# Substitutions in a nanobody against a Paraglaciecola peroxiredoxin

A leucine on a strand of this Paraglaciecola peroxiredoxin offers a hydrophobic foothold amid largely polar neighbours. It lies in the site approached by our binder, a nanobody (VHH). All structures and binding outcomes here come from computation, and none has been measured in an experiment.

Target sequence: MNYEKLTPGANFPSIQVLDKEGKTQSLVAPQQADNWTLLVVYRGVHCPICSKYLTQLQEMRSQFQDINVDIVAVSADSVEQLNTKLADVSVEFPVYAGLNKDHMRKLGLYVSQPTSDAETDHDFPEPGLFVINNDNKVQVLEIANSPFVRPDLKMLVSGLGYTRKNNYPIRGTKTI

Starting nanobody: EVQLVESGGGLVQAGGSLRLSCVASGITLKDYAMAWYRQPPGNERDWVATIYKGKTYYADSVKGRFTVSRDNAKNTLYLQMNSLEPEDTATYYCWDYDYDIWGQGTLVTVSS

Residues are numbered sequentially along each chain, without an antibody numbering scheme. The leucine is target Leu18, and Gln16, Gly22, Lys23 and Thr24 also lie in strands. The site extends to helical Val79 and Glu80 and to loop residues Glu21, Gly98 and Asn100.

In the starting model, the binder's framework residue Tyr37 hydrogen-bonds to target Thr24, while its Trp47 rests against Gly22 and Lys23. CDR2 reaches from target Leu18 to Glu80, and CDR3 lies near Gln16, with binder Trp95 covering Gln16 and Thr24. Each candidate is built on, and compared with, the template: the best design so far.

## Ala33Met

The predicted affinity of the Ala33Met variant, set against the template, comes out about even. Binder Ala33, in CDR1, only grazes target Leu18, whereas the longer methionine lies against Gln16, Val17, Leu18 and Thr24.

Elsewhere, binder Tyr52 gains a hydrogen bond to the target's Gly98 backbone, but binder Tyr57 loses touch with Glu21 and binder Asp100 loses its hydrogen bond to Ser14. The gains and losses may cancel. The template is unchanged.

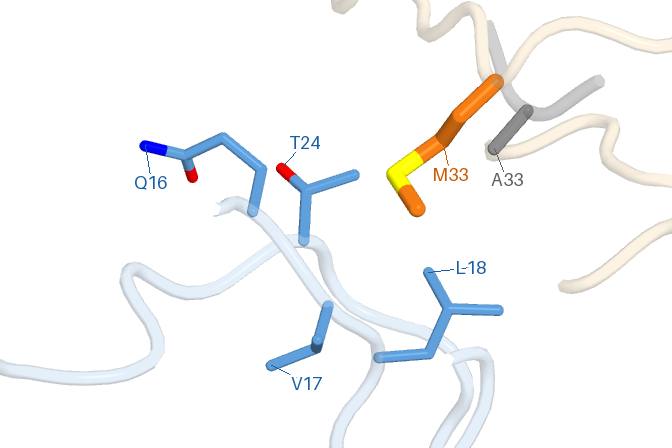
Ala33Met beside target Gln16, Val17, Leu18 and Thr24, with the old side chain in gray, the new one in orange and target residues in blue. Throughout, dashed lines are the polar contacts of just the one model drawn; a bond that most other predictions lack is treated as absent in the text.

## Tyr52Asn

Variant Tyr52Asn is predicted to lower affinity. In CDR2, the ring of binder Tyr52 lies against target Leu18 and Gly98. The asparagine variant has no reliable pose, so its contacts are unknown. A short, polar amide is probably a poor replacement for a broad ring beside a leucine, and Tyr52 stays.

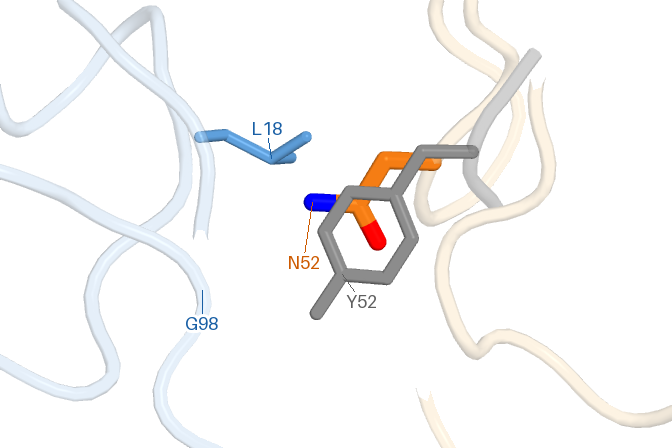
Tyr52Asn with target Leu18 and Gly98.

## Tyr52Phe/Tyr57Phe

With Tyr52Phe/Tyr57Phe in place, the target is predicted to be engaged far worse than by the template. Both CDR2 rings remain, but each loses its hydroxyl, and the model cannot place the binder with confidence.

In the template, binder Tyr57 covers target Glu21, Gly22 and Val79 and hydrogen-bonds to Glu80. Phenylalanine cannot make that side-chain bond, which is a plausible cause, although the two substitutions cannot be separated. Both tyrosines are retained.

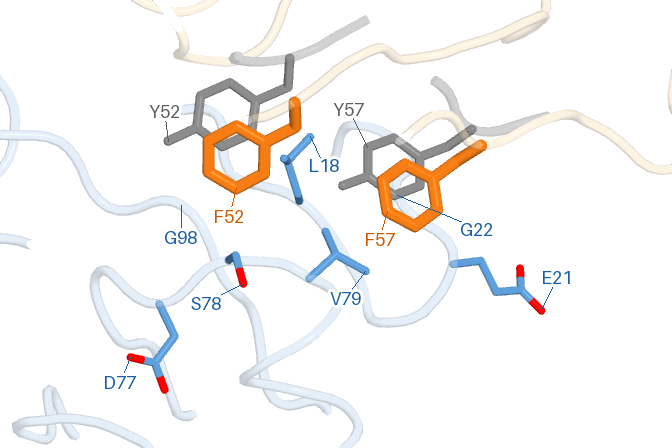
Tyr52Phe/Tyr57Phe among target Leu18, Glu21, Gly22, Val79 and Gly98.

## Lys55Glu

Lys55Glu reverses a charge in CDR2, and the computed affinity falls sharply. Binder Lys55 lies against target Glu80 and forms a salt bridge with it. No dependable pose emerges with glutamate, which would put a negative charge where the target already has one. Repulsion is the likely explanation, and the lysine is kept.

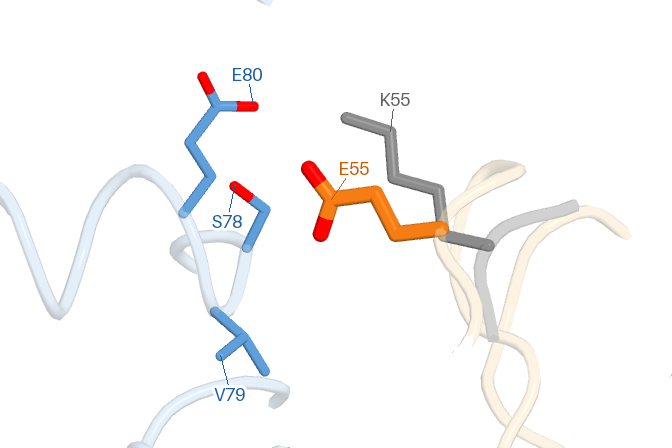
Lys55Glu near target Ser78, Val79 and Glu80.

## Leu29Ile/Tyr97Leu

For the binder carrying Leu29Ile/Tyr97Leu, the modelled association is strongly favored over the template. Binder position 29, in CDR1, makes no lasting target contact with either side chain. In CDR3, Tyr97 hydrogen-bonds to the backbones of target Gln16 and Gly98 and to Asn100 and His103. Leu97 gives up this network and nestles against Gln16 and Thr24.

Binder Asp98 also gains a hydrogen bond to target Asn100 and no longer sits close to the like-charged Asp102. Meanwhile, the salt bridge from binder Lys55 to Glu80 disappears, as does the bond from binder Asp100 to Ser14.

A compact leucine may let CDR3 settle more comfortably, but neither substitution is tested alone, so the credit belongs to the pair. Evidently a design can lose hydrogen bonds and still improve in prediction. This candidate becomes the template.

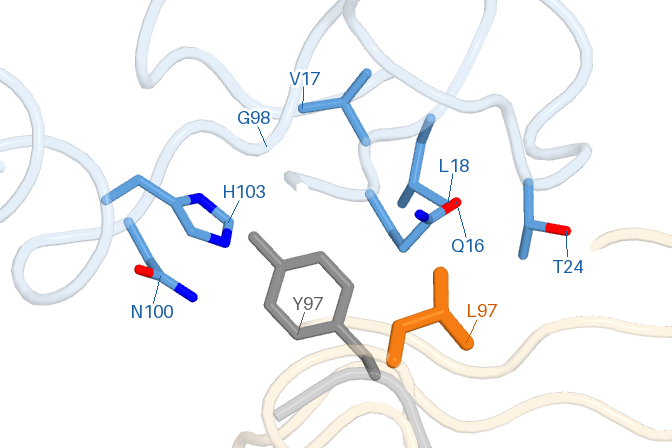
Tyr97Leu with target Gln16, Thr24, Gly98, Asn100 and His103.

## Ala35Asn/Tyr52Phe

The Ala35Asn/Tyr52Phe variant's predicted grip on the target is much looser than the template's. Binder Ala35, in CDR1, just brushes target Thr24, and Tyr52 covers Leu18 and Gly98. The variant's pose is too uncertain to interpret. The larger, polar asparagine could be responsible, as could the missing hydroxyl, or both. Neither substitution is carried forward.

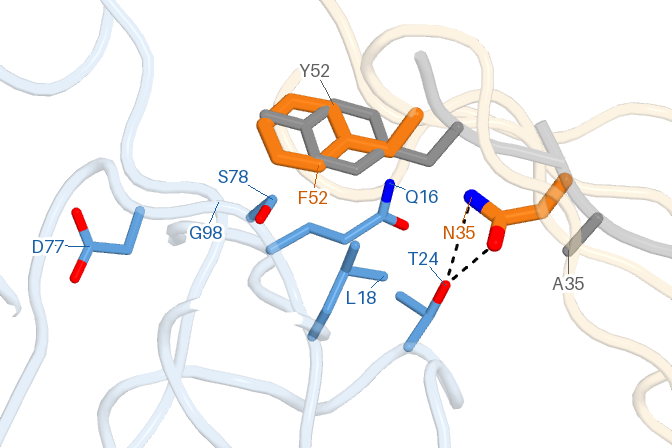
Ala35Asn/Tyr52Phe near target Leu18, Thr24 and Gly98.

## Leu97Ile

Set against the template, the Leu97Ile variant comes out roughly level in predicted affinity. Isoleucine meets target Gln16 and Thr24 just as leucine does. This CDR3 position seems to accept either branching pattern in a hydrophobic side chain of this size. The template keeps Leu97.

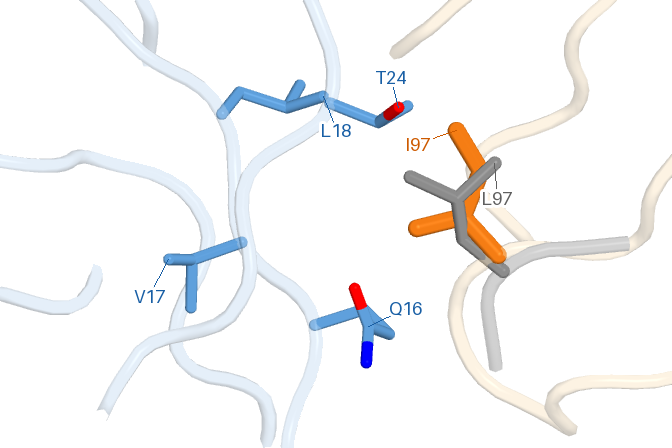
Leu97Ile beside target Gln16, Val17, Leu18 and Thr24.

## Thr50Asp

Variant Thr50Asp is predicted to lower affinity greatly. In the template, Thr50 of the binder's CDR2 touches target Leu18 and hydrogen-bonds to the Gly22 backbone. Threonine suits both jobs, having a methyl group and a hydroxyl.

Aspartate has neither, and its charge would probably be costly to bury beside a leucine, though there is no trustworthy pose to confirm this. Thr50 remains.

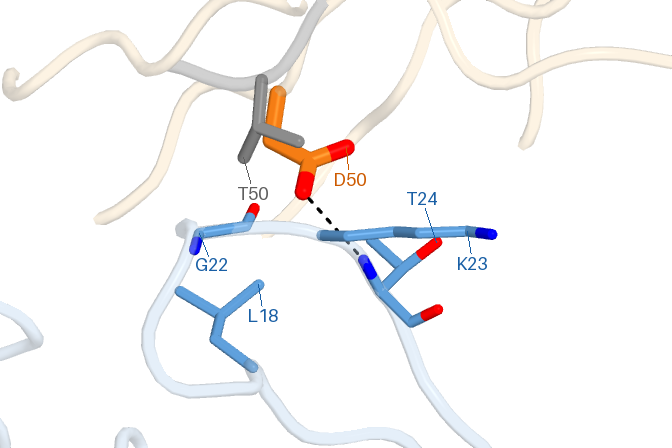
Thr50Asp with target Leu18, Gly22, Lys23 and Thr24.

## Leu97Arg

With Leu97Arg in place, modelled engagement of the target is far poorer than the template's. Binder Leu97 fits against target Gln16 and Thr24, while the arginine variant finds no convincing pose. Since isoleucine is tolerated here, arginine's length, its charge or both are the likely problem. The substitution is dropped.

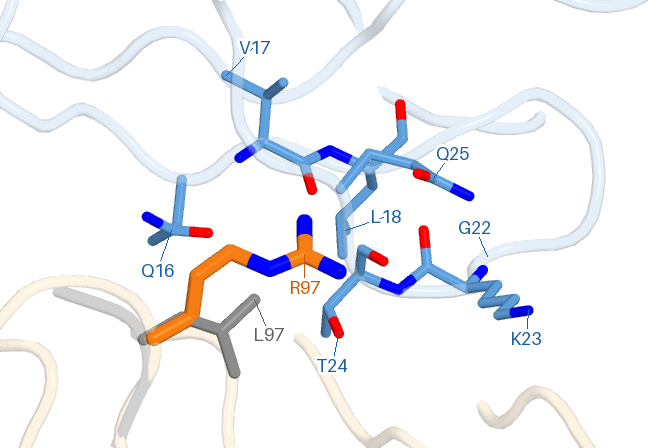
Leu97Arg, laid onto the template's pose, near target Gln16, Leu18, Lys23 and Thr24.

## Tyr32Asp

When the binder is modified by Tyr32Asp, its predicted affinity rises. Neither tyrosine nor aspartate at this CDR1 position makes a persistent contact with the target, so the contacts do not explain the gain. An effect on loop shape or overall charge is possible, but conjectural. This candidate is the new template.

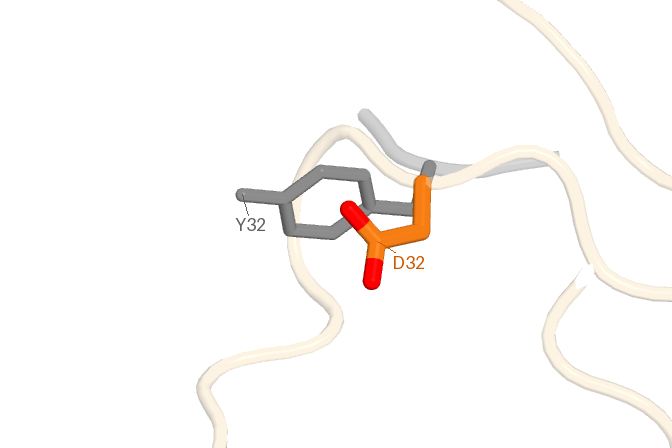
Tyr32Asp, with no target residue close enough to be drawn.

## Tyr52Thr/Tyr57Thr

For the binder carrying Tyr52Thr/Tyr57Thr, the computed association is heavily disfavored relative to the template. Binder Tyr52 covers target Leu18 and Gly98, while Tyr57 spans Glu21, Gly22, Val79 and Glu80 and hydrogen-bonds to the last of these.

Threonine keeps a hydroxyl but lacks the ring's reach and surface, and the variant has no well-defined pose. Together with the double phenylalanine result, this suggests that neither rings alone nor hydroxyls alone can replace the pair. The tyrosines stay.

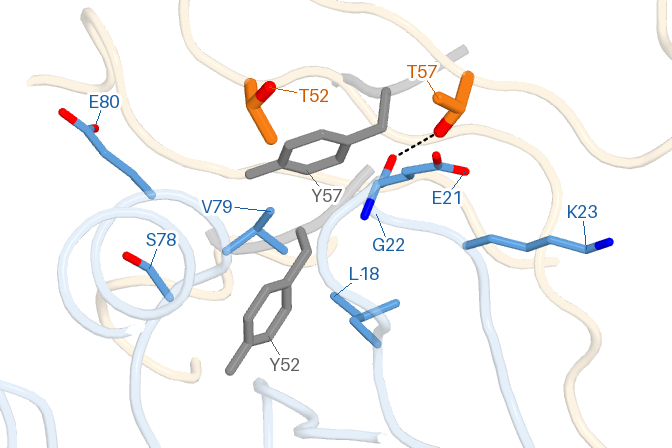
Tyr52Thr/Tyr57Thr among target Leu18, Glu21, Gly22, Val79 and Glu80.

## Ala35Tyr

The Ala35Tyr variant's grip is predicted to be far looser than the template's. Binder Ala35 makes only marginal contact with target Thr24, which might look like a gap to fill. Yet the tyrosine variant cannot be placed reliably, perhaps because there is little room beyond a methyl group. Alanine is retained.

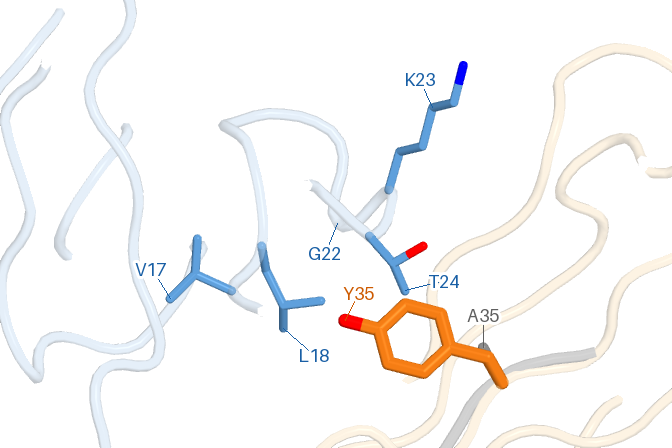
Ala35Tyr, laid onto the template's pose, near target Leu18, Gly22, Lys23 and Thr24.

## Tyr52Met/Asp100Glu

The predicted affinity of the Tyr52Met/Asp100Glu variant comes out far behind the template's. Binder Met52 still meets target Leu18 but trades Gly98 for Ser78. In CDR3, Asp100 skims target Ser14 and Gln16, and Glu100 adds only faint contact with Ile15 and His103.

Binder Leu97 now reaches Leu18, but Tyr57 loses its hydrogen bond to Glu80. That loss may reflect a disturbed CDR2, although neither substitution can be singled out. Both are discarded.

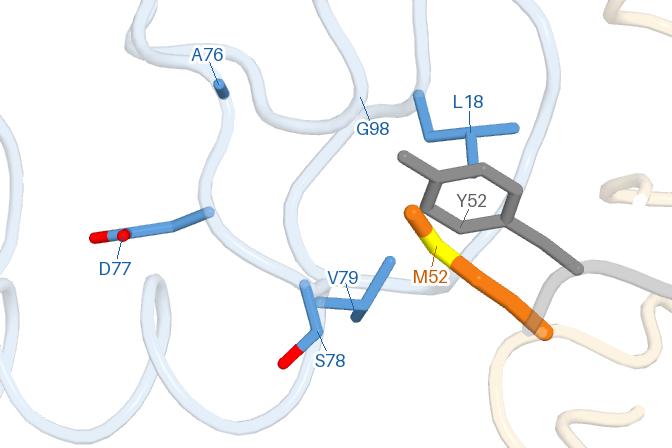
Tyr52Met with target Leu18, Ser78 and Gly98.

## Ala35Asn

Variant Ala35Asn, on its own, is predicted to reduce affinity severely. Binder Asn35 hardly meets target Thr24, like the alanine before it. Binder Lys53 gains contact with Ser78, while Thr50 loses contact with Leu18.

As with tyrosine, added bulk may upset the fit nearby. Asparagine could therefore be enough to explain the Ala35Asn/Tyr52Phe result, leaving the effect of Tyr52Phe alone unknown. Ala35 stays.

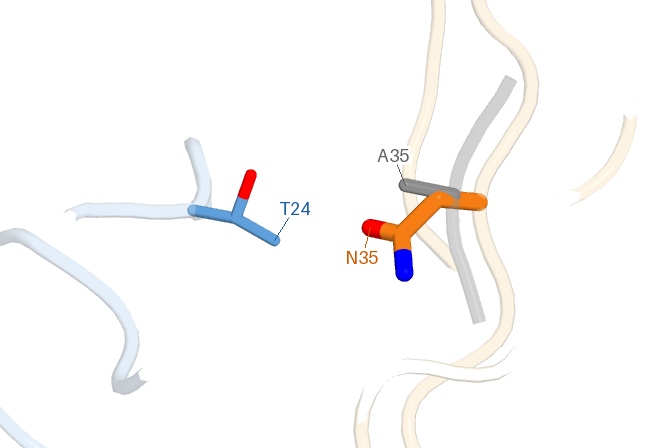
Ala35Asn beside target Thr24.

## Ala33Met on the updated template

With Ala33Met in place, the target is predicted to be engaged better than by the template. Here binder Ala33 has no consistent target contact, and methionine reaches Leu18, while binder Trp95 loses contact with Thr24.

The added hydrophobic contact plausibly helps. The same substitution was neutral in the starting design despite touching more of the target, so its value appears to depend on the Ile29, Asp32 and Leu97 background. It is carried forward.

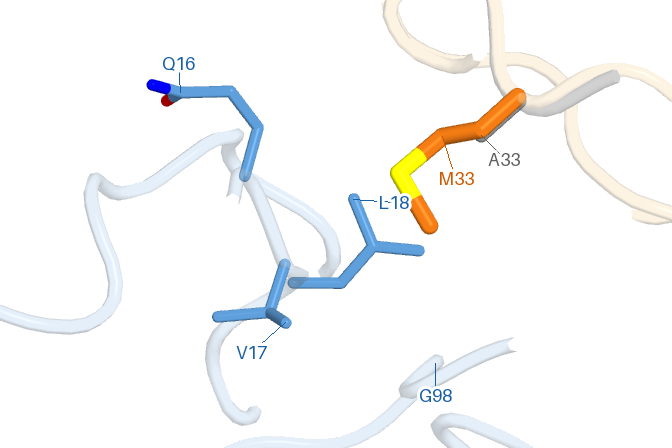
Ala33Met with target Gln16, Val17, Leu18 and Gly98.

## What this target wants from a binder

The best design is Leu29Ile/Tyr32Asp/Ala33Met/Tyr97Leu. It is predicted to bind far better than the starting nanobody, and its interface is modelled with confidence.

Final sequence: EVQLVESGGGLVQAGGSLRLSCVASGITIKDDMMAWYRQPPGNERDWVATIYKGKTYYADSVKGRFTVSRDNAKNTLYLQMNSLEPEDTATYYCWDLDYDIWGQGTLVTVSS

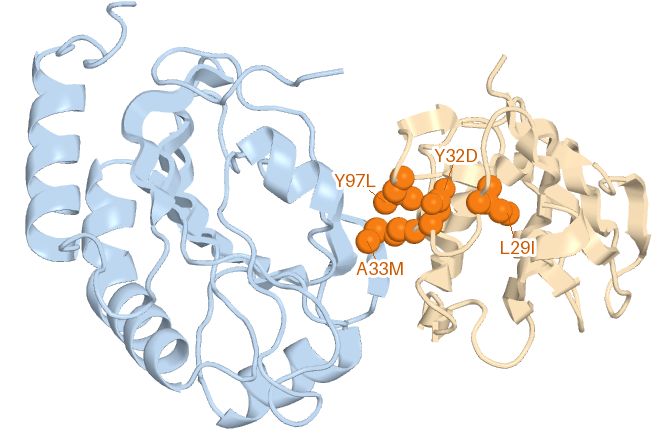
The whole final complex, with the target in pale blue, the binder in pale orange and side chains that differ from the start as orange spheres.

The predictions favor nonpolar cover for target Leu18, supplied by binder Met33, Thr50 and Tyr52. They favor keeping Thr50, which also hydrogen-bonds to the Gly22 backbone, and the tyrosine pair at 52 and 57, with Tyr57 spanning Glu21, Gly22 and Val79 and bonding to Glu80. At binder position 97, leucine or isoleucine suits target Gln16 and Thr24.

Binder Tyr37, Trp47 and Trp95 complete the interface at Thr24, Gly22 with Lys23, and Gln16 respectively, but are never varied. Ile29 and Asp32 arrive in favored candidates without any stable target contact to account for them.

The predictions disfavor enlarging binder Ala35, placing aspartate at 50 or arginine at 97, and replacing the CDR2 tyrosines in any of the ways tried. They also disfavor glutamate at 55, near target Glu80, although the final design does without the original salt bridge.